Fitting a nanobody to bacterial RidA

The surface in question is a largely helical patch of the bacterial enamine deaminase RidA, where aromatic side chains and a proline lie among charged residues. A nanobody covers it with its three CDR loops and part of its framework. All structures and binding effects here are predictions, not experimental observations.

Target sequence: MTASITRLNPPTMPDAAAAGYSQISIAEAGRIACISGQVAWTPDGSPVPAMLGGQAELVVRNAKAALAAIGATAKDLMIVRIYLVDLNETRLGELWPHIYDLFDGAQPSLTGIGVAALAGPDLQVEIEMTVRVPD

Starting nanobody: QWQLVESGGGLVQAGGSLRLSCTASGFTDGTRFLAWYRQTAGNEREWVAFIDDGGFNLYAKSVKGRFTISRDNAKNTVYLQMNSLKPEDTAVYYCATVRDRKGKGNNLHWGQGTPVTVSS

The two are predicted to dock like this:
């Protein structure tokens, strides 16, 4: 039950914990998994949802499936990168409930980036994860 | 055992105000966030506002400046003060959170909804 990732929010940096993430994550030696960016595609090829929130729900479903495939949970997340088309406060707020769902009480390191487009028609959000695989 | 209960909906004239409440019960550790959504018939639920357990909040563009989300931790209740209401604000309003630490397959959990009708 020993936590494998140390989360640091130094008082000399902005308070990331207040926004649900950590400024620094330190993993002990071990296996690292890089998980390809997840988008709102499904195994059965269903249409991409029109609204960002619907896409975020599918992206988080895919992200959780990837974690399960390597026996990991959100507490094993080192860093999460979010790529968002047309990033603004409103769209970030639409996304945040789903990010909190993915984090499941953990506070990994986090980067949010606005992008002009993603690699597929109508895609609005992509989430990339780096994970310390549990022993 | 855990549930979200919305209340405060009703019929109001354009330009008027309503205050919605969402009370969370059965959450041992409280909720990390509460979000408001709204839905009209035949459409996907639309995100409206978000507040986390530290008071960080965000609003949809369509409601920013008119709606205010707030939290009363003693009552385990989140409020949505809706001012300057417009007919396009007519919808069923839902609150949502995550509640299942096991997390399998289910992301957000919803209340029953409270209908709001804004007459012109």
């Amino acid at each position: 039950m020993t936590a494998s990732i140390t989360r640091l929010n130094p008082p000399t940096m902005p308070d990331a914990a207040a926004a649900g993430y950590s400024q620094i994550s330190i993993a002990e030696a071990g296996r690292i998994a890089c998980i390809s960016g997840q988008v709102a595609w499904t195994p059965d090829g269903s249409p991409v949802p029109a609204m960002l929130g619907g896409q975020a729900e599918l992206v988080v479903r895919n992200a959780k499936a990837a974690l399960a495939a390597i026996g990991a949970t959100a507490k094993d997340l080192m860093i999460v990168r979010i790529y968002l088309v047309d990033l603004n406060e409103t769209r970030l707020g639409e996304l945040w409930p789903h990010i909190y769902d993915l984090f499941d009480g953990a506070q990994p390191s986090l980067t949010g980036i606005g992008v002009a487009a993603l690699a597929g028609p109508d895609l609005q959000v992509e989430i990339e994860m780096t994970v310390r695989v549990p022993d | 055992q855990w549930q979200l209960v919305e209340s405060g909906g009703g019929l109001v004239q354009a330009g008027g105000s309503l205050r919605l409440s969402c009370t969370a019960s059965g959450f041992t550790d409280g909720t990390r966030f509460l979000a408001w959504y709204r839905q009209t018939a035949g459409n996907e639920r639309e995100w409206v506002a978000f507040i986390d357990d530290g008071g960080f909040n965000l609003y949809a563009k369509s409601v920013k400046g008119r709606f205010t989300i707030s939290r009363d931790n003693a009552k385990n209740t989140v409020y949505l003060q809706m001012n300057s209401l417009k007919p396009e604000d007519t919808a069923v309003y839902y609150c949502a959170t995550v509640r299942d630490r096991k997390g399998k397959g289910n992301n957000l959990h919803w209340g029953q909804g409270t209908p709001v009708t804004v007459s012109s």

Numbering runs sequentially along each chain and follows no antibody scheme. Target residues are always labelled as such; all others are the binder's. At the start, F33, F50, D52 and F56 gather around target W96, P97 and Y100, while framework W47 rests on target T90, G93 and E94. Each candidate is built from the running best and compared with it.

1. Q: How do D100K and N106S, both in CDR3, affect affinity? A: Predicted affinity increases. D100 has no stable partner, whereas K100 forms a salt bridge with target D104. N106 only brushes target K64 and D101, while the shorter serine hydrogen-bonds to both. Either change may suit this charged edge of the site, and both are carried forward.

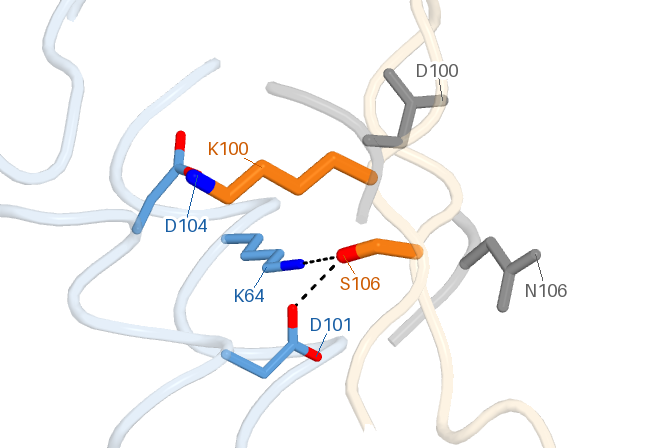
D100K and N106S beside target K64, D101 and D104, with old side chains gray, new ones orange and target residues blue. Throughout, dashed lines are the polar contacts of just the one model drawn; only those that persist from model to model count as bonds in the text.

2. Q: What is the binding outcome of F33L in CDR1? A: A predicted improvement. Leucine lies against target P97 and Y100, as phenylalanine does. Nearby, V98 gains those same partners, F50 trades target Y100 for target G93, and L58 leaves target W96. A smaller hydrophobic side chain may let its neighbours settle more comfortably. L33 joins the running best.

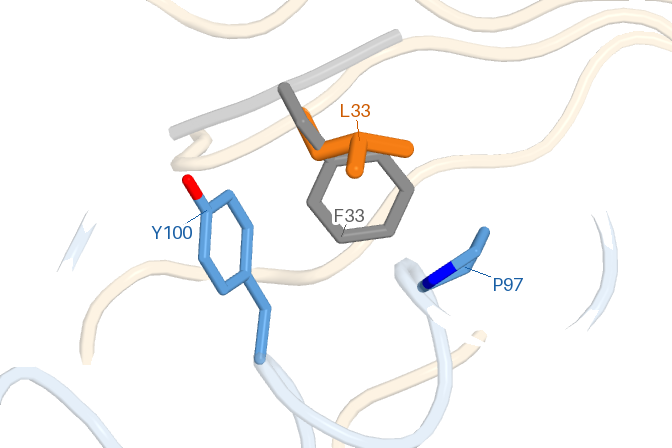
F33L with target P97 and Y100.

3. Q: What is the verdict on R32L in CDR1? A: Strongly detrimental to predicted binding. Arginine both hydrogen-bonds to target Y100 and leans against it. With leucine, the binder cannot be placed reliably. Leucine offers a nonpolar surface but lacks arginine's reach and polar tip, which may be what this position needs. R32 stays.

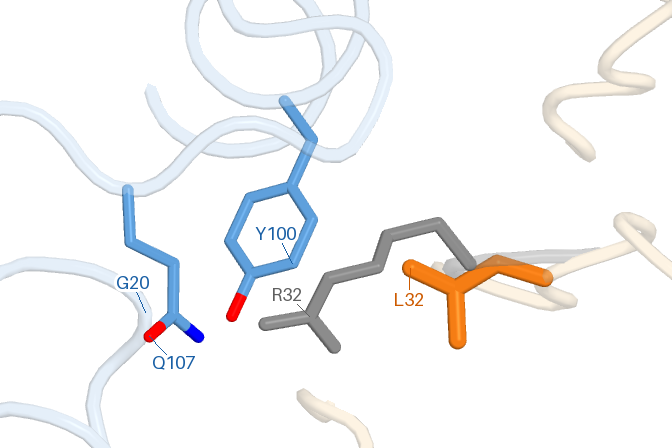
R32L with target G20, Y100 and Q107.

4. Q: Does the binder attach better after K100Y, S106F and N107Y in CDR3? A: No, it is predicted to attach far less well. In the running best, S106 and N107 hydrogen-bond to target D101, N107 also bonds to target D104, and K100 now only grazes the surface. The candidate has no dependable pose. Three aromatic rings probably crowd a region suited to small polar groups, and they are discarded.

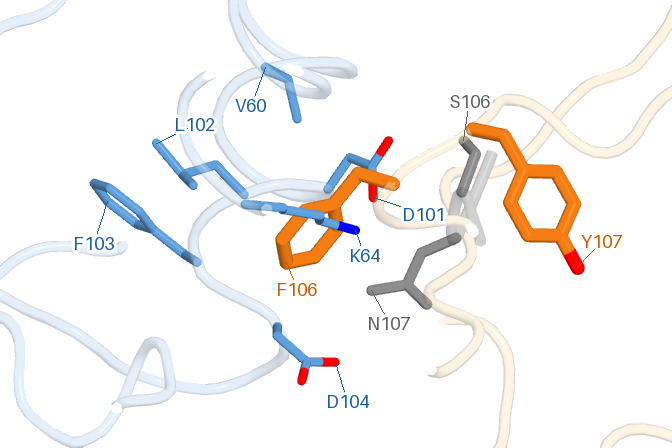
S106F and N107Y laid onto the earlier design's pose, near target K64, D101 and D104.

5. Q: What do L33W in CDR1 and D52G in CDR2 do to affinity? A: Computed affinity falls sharply. Tryptophan still meets target P97 and Y100, but glycine gives up the aspartate's hydrogen bond to target Y100 and most of its packing. The binder shifts, and V98 loses target P97 and Y100. Added bulk at 33, a gap at 52, or both could be responsible. Neither change is kept.

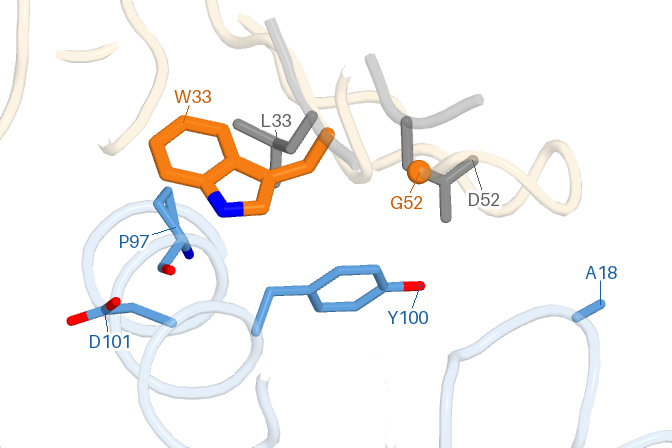
L33W and D52G with target A18, P97, Y100 and D101.

6. Q: How does binding fare with F50N and F56Y in CDR2? A: A large reduction is predicted. F50 rests on target G93 and W96, and F56 on target A19 and W96. Asparagine instead hydrogen-bonds to the backbone of target G93, while tyrosine merely skims target E89. The new bond seems poor compensation for uncovering the target's tryptophan, and both phenylalanines remain.

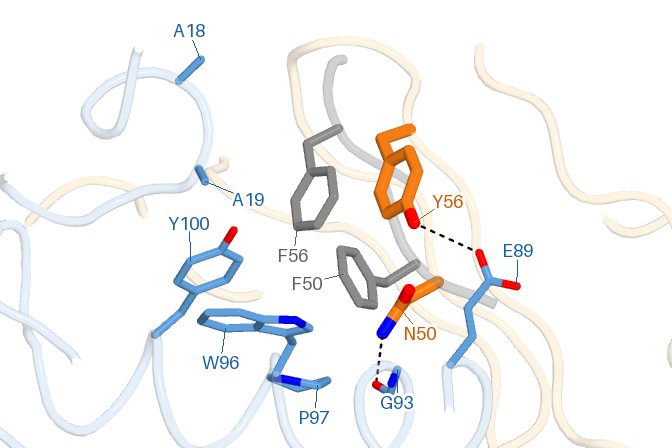
F50N and F56Y near target A19, E89, G93 and W96.

7. Q: How should we judge Y59K in CDR2 with L108P in CDR3? A: Strongly detrimental, as modelled. Y59 has only a glancing contact with target T90, as L108 does with target H98, yet the candidate finds no convincing placement. Such light contacts do not explain the loss. Proline might distort CDR3 by restricting its backbone, but it is not tested alone. The pair is dropped.

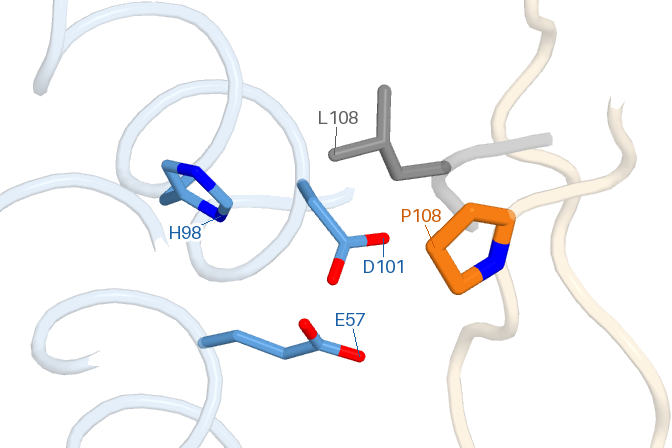
L108P with target E57, H98 and D101.

8. Q: Do F50M in CDR2 and L108F in CDR3 make the binder hold on better? A: No, it is expected to hold less well. F108 reaches target P97, H98 and D101, well beyond leucine's light touch. Methionine keeps target G93 but exchanges target W96 for target P97, and F56 also loses target W96. Leaving that tryptophan may cost more than the new packing repays. The running best stands.

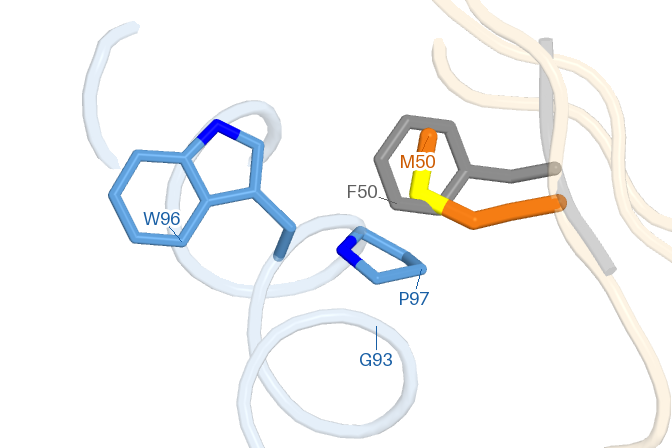
F50M with target G93, W96 and P97.

9. Q: What effect do F50W and D52I in CDR2 have on affinity? A: Predicted affinity decreases greatly. W50 contacts target W96 and P97 and hydrogen-bonds to the backbone of target G93. Isoleucine still lies against target Y100 but cannot make the aspartate's hydrogen bond, and F56 loses target W96. The bigger ring may displace its neighbour, or position 52 may need a polar group. Both changes are set aside.

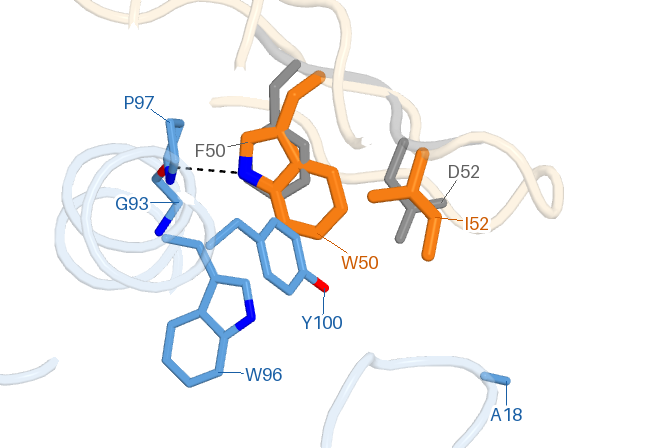
F50W and D52I near target G93, W96, P97 and Y100.

10. Q: What is the outcome of K102N, G105E and L108I in CDR3? A: An improvement in computed binding. N102 keeps a backbone hydrogen bond to target D104 while removing a positive charge near target K64. The backbone of E105 bonds to that lysine, which glycine hardly reaches, and G103 gains a backbone bond to target D104. Isoleucine settles against target P97, H98 and D101. Less repulsion and fuller packing may both contribute, and all three changes go forward.

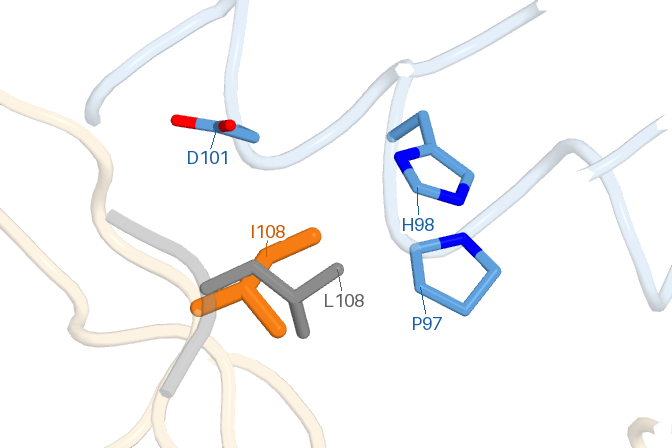
L108I with target P97, H98 and D101.

11. Q: What is the verdict on Y59A in CDR2 with R101Y and K104T in CDR3? A: Detrimental to predicted binding. Alanine loses the tyrosine's faint contacts with target E89 and T90. Position 101 goes from grazing target D104 to resting on target G105, and threonine, like lysine, scarcely meets target K64. These small differences offer no clear cause. The running best is unchanged.

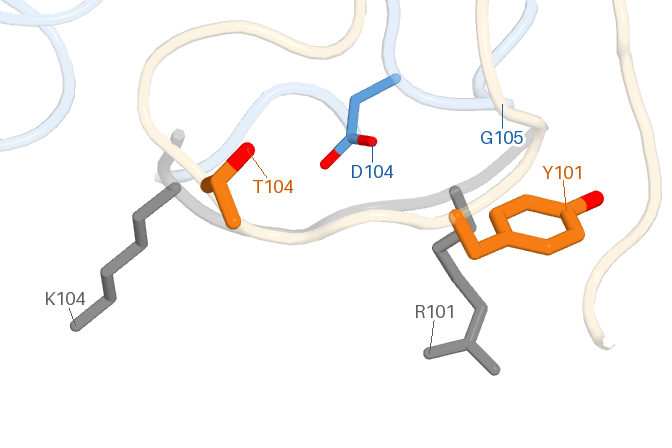
R101Y and K104T with target D104 and G105.

12. Q: Is attachment better after F50I in CDR2 with K100Q and E105Y in CDR3? A: No, it is predicted to be much weaker. Beforehand, F50 covers target G93 and W96, while the backbones of K100 and E105 bond to target G105 and target K64 respectively. Afterwards there is no trustworthy pose to inspect. Losing the ring at 50 is one plausible cause, and bulk at 105 another. None of the three is retained.

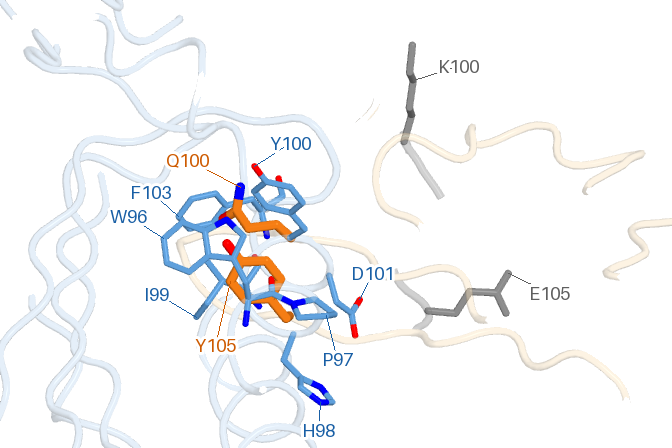
E105Y and K100Q laid onto the earlier design's pose, near target W96, P97, Y100 and D101.

13. Q: How does affinity respond to D52T in CDR2 with R99V and K104P in CDR3? A: Modelled affinity increases. Threonine stays against target Y100 but hydrogen-bonds instead to the backbone of target A18. R32 gains target G105, L33 gains target W96, and F56 gains target A18, although CDR3 loses hydrogen bonds to target D104. Positions 99 and 104 make little or no contact before or after, so threonine offers the most visible explanation, but loop shape could matter too. All three enter the running best.

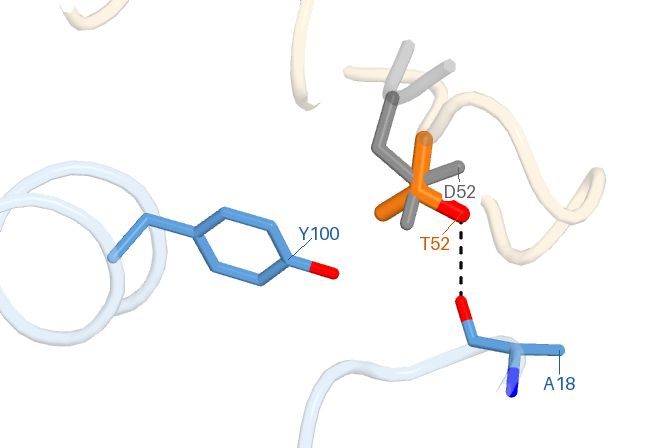
D52T with target A18 and Y100.

14. Q: What happens to binding with L58K in CDR2 and R101N in CDR3? A: A predicted reduction. Leucine spans target E89, L92 and G93; lysine keeps only the glutamate, forming a salt bridge. N101 turns a marginal contact with target D104 into a backbone hydrogen bond, and S106 and N107 add bonds to target D101. Polar gains must compete with water and perhaps cannot replace the lost packing. Neither change is adopted.

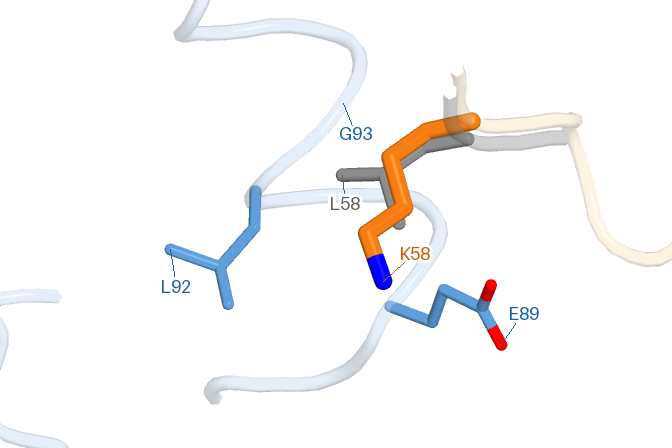
L58K with target E89, L92 and G93.

15. Q: How do we rate T52F and G54I in CDR2 with E105A in CDR3? A: Strongly detrimental to computed binding. F52 lies on target W96 and Y100, and I54 closes in on target A18. But threonine's bond to the backbone of target A18 disappears, as does the salt bridge E105 now makes with target R61. R32, L33 and F56 also lose their recently gained contacts. Crowding and lost polar pairing are both plausible causes, and the candidate is rejected.

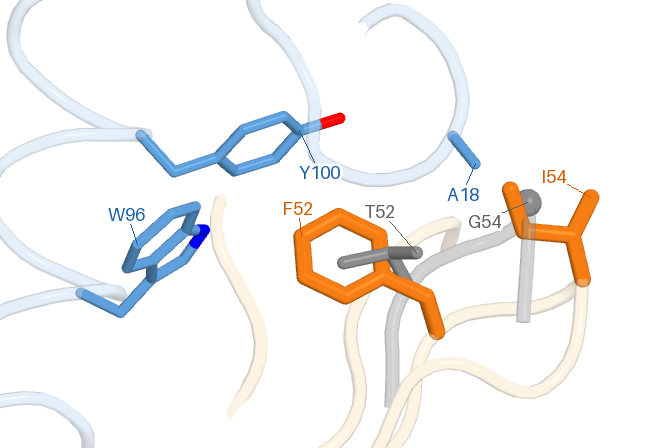
T52F and G54I with target A18, W96 and Y100.

16. Q: Does L33P in CDR1 make the binder attach better? A: No, it is expected to attach far less well. Leucine touches target W96, P97 and Y100, while proline reaches only the last. R32 also loses target Y100 and G105, and F50 loses target G93. Proline's short reach and constrained backbone probably unsettle the whole cluster. L33 stays.

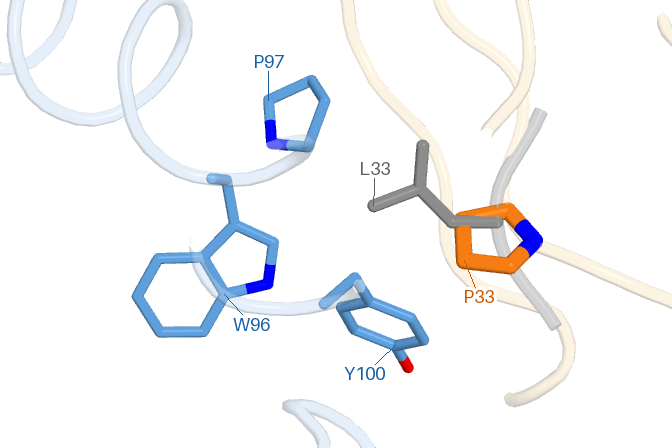
L33P with target W96, P97 and Y100.

17. Q: How do N102G and G103T in CDR3 affect affinity? A: No discernible effect is predicted. N102 by now has no lasting partner, and glycine there only brushes target D104. T103 converts a slight contact with target K64 into a backbone hydrogen bond, which apparently adds little on balance. The running best is retained.

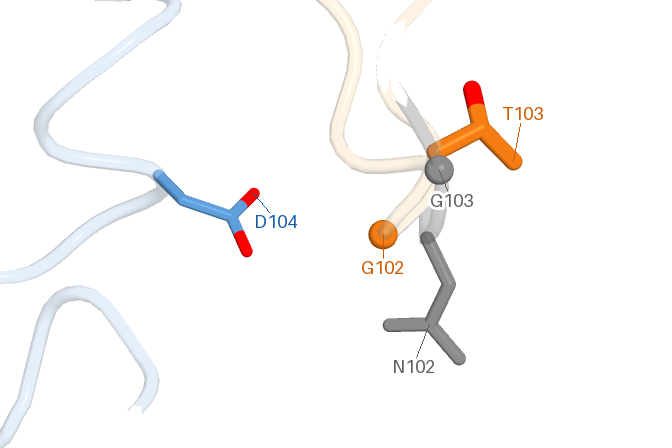
N102G and G103T with target D104.

The best design overall is candidate 13, which carries F33L, D52T, R99V, D100K, K102N, K104P, G105E, N106S and L108I. It is predicted to bind far better than the starting nanobody, and its interface is modelled with confidence.

Final sequence: QWQLVESGGGLVQAGGSLRLSCTASGFTDGTRLLAWYRQTAGNEREWVAFITDGGFNLYAKSVKGRFTISRDNAKNTVYLQMNSLKPEDTAVYYCATVVKRNGPESNIHWGQGTPVTVSS

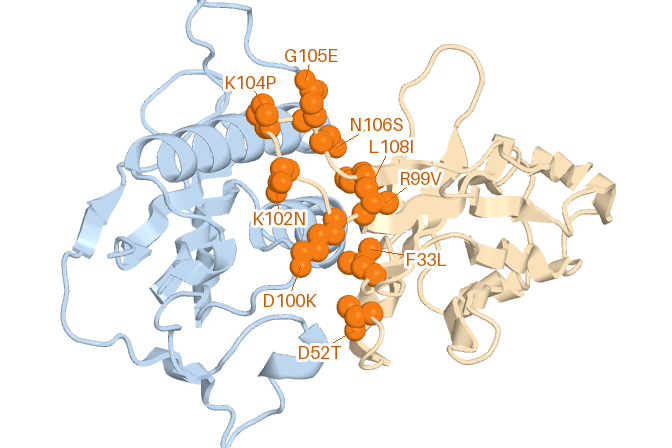
The whole final complex, with the target pale blue, the binder pale orange and side chains that differ from the start as orange spheres.

So what does this target want from a binder? The predictions favor closely fitted cover over target W96, P97 and Y100. The clearest evidence comes from single changes: leucine at 33 does better than phenylalanine or proline, and arginine at 32 far better than leucine.

The other preferences are inferred from grouped changes. The predictions favor phenylalanines at 50 and 56 against target W96, a small hydrogen-bonding residue such as threonine at 52, leucine at 58, and isoleucine at 108. Along the charged edge, they favor lysine at 100 near target D104, glutamate at 105 near target R61, a neutral residue at 102, and small polar residues at 106 and 107. W47, V98 and the salt bridge from binder K64 to target E89 also support the modelled interface, though no alternatives are tried.

The predictions argue against proline at 33 and, less directly, against replacing F50, putting glycine or a bulky hydrophobic residue at 52, placing proline at 108, or filling the polar stretch of CDR3 with aromatic rings. They also disfavor gaining a hydrogen bond or salt bridge at the expense of packing on the target helix that carries its W96.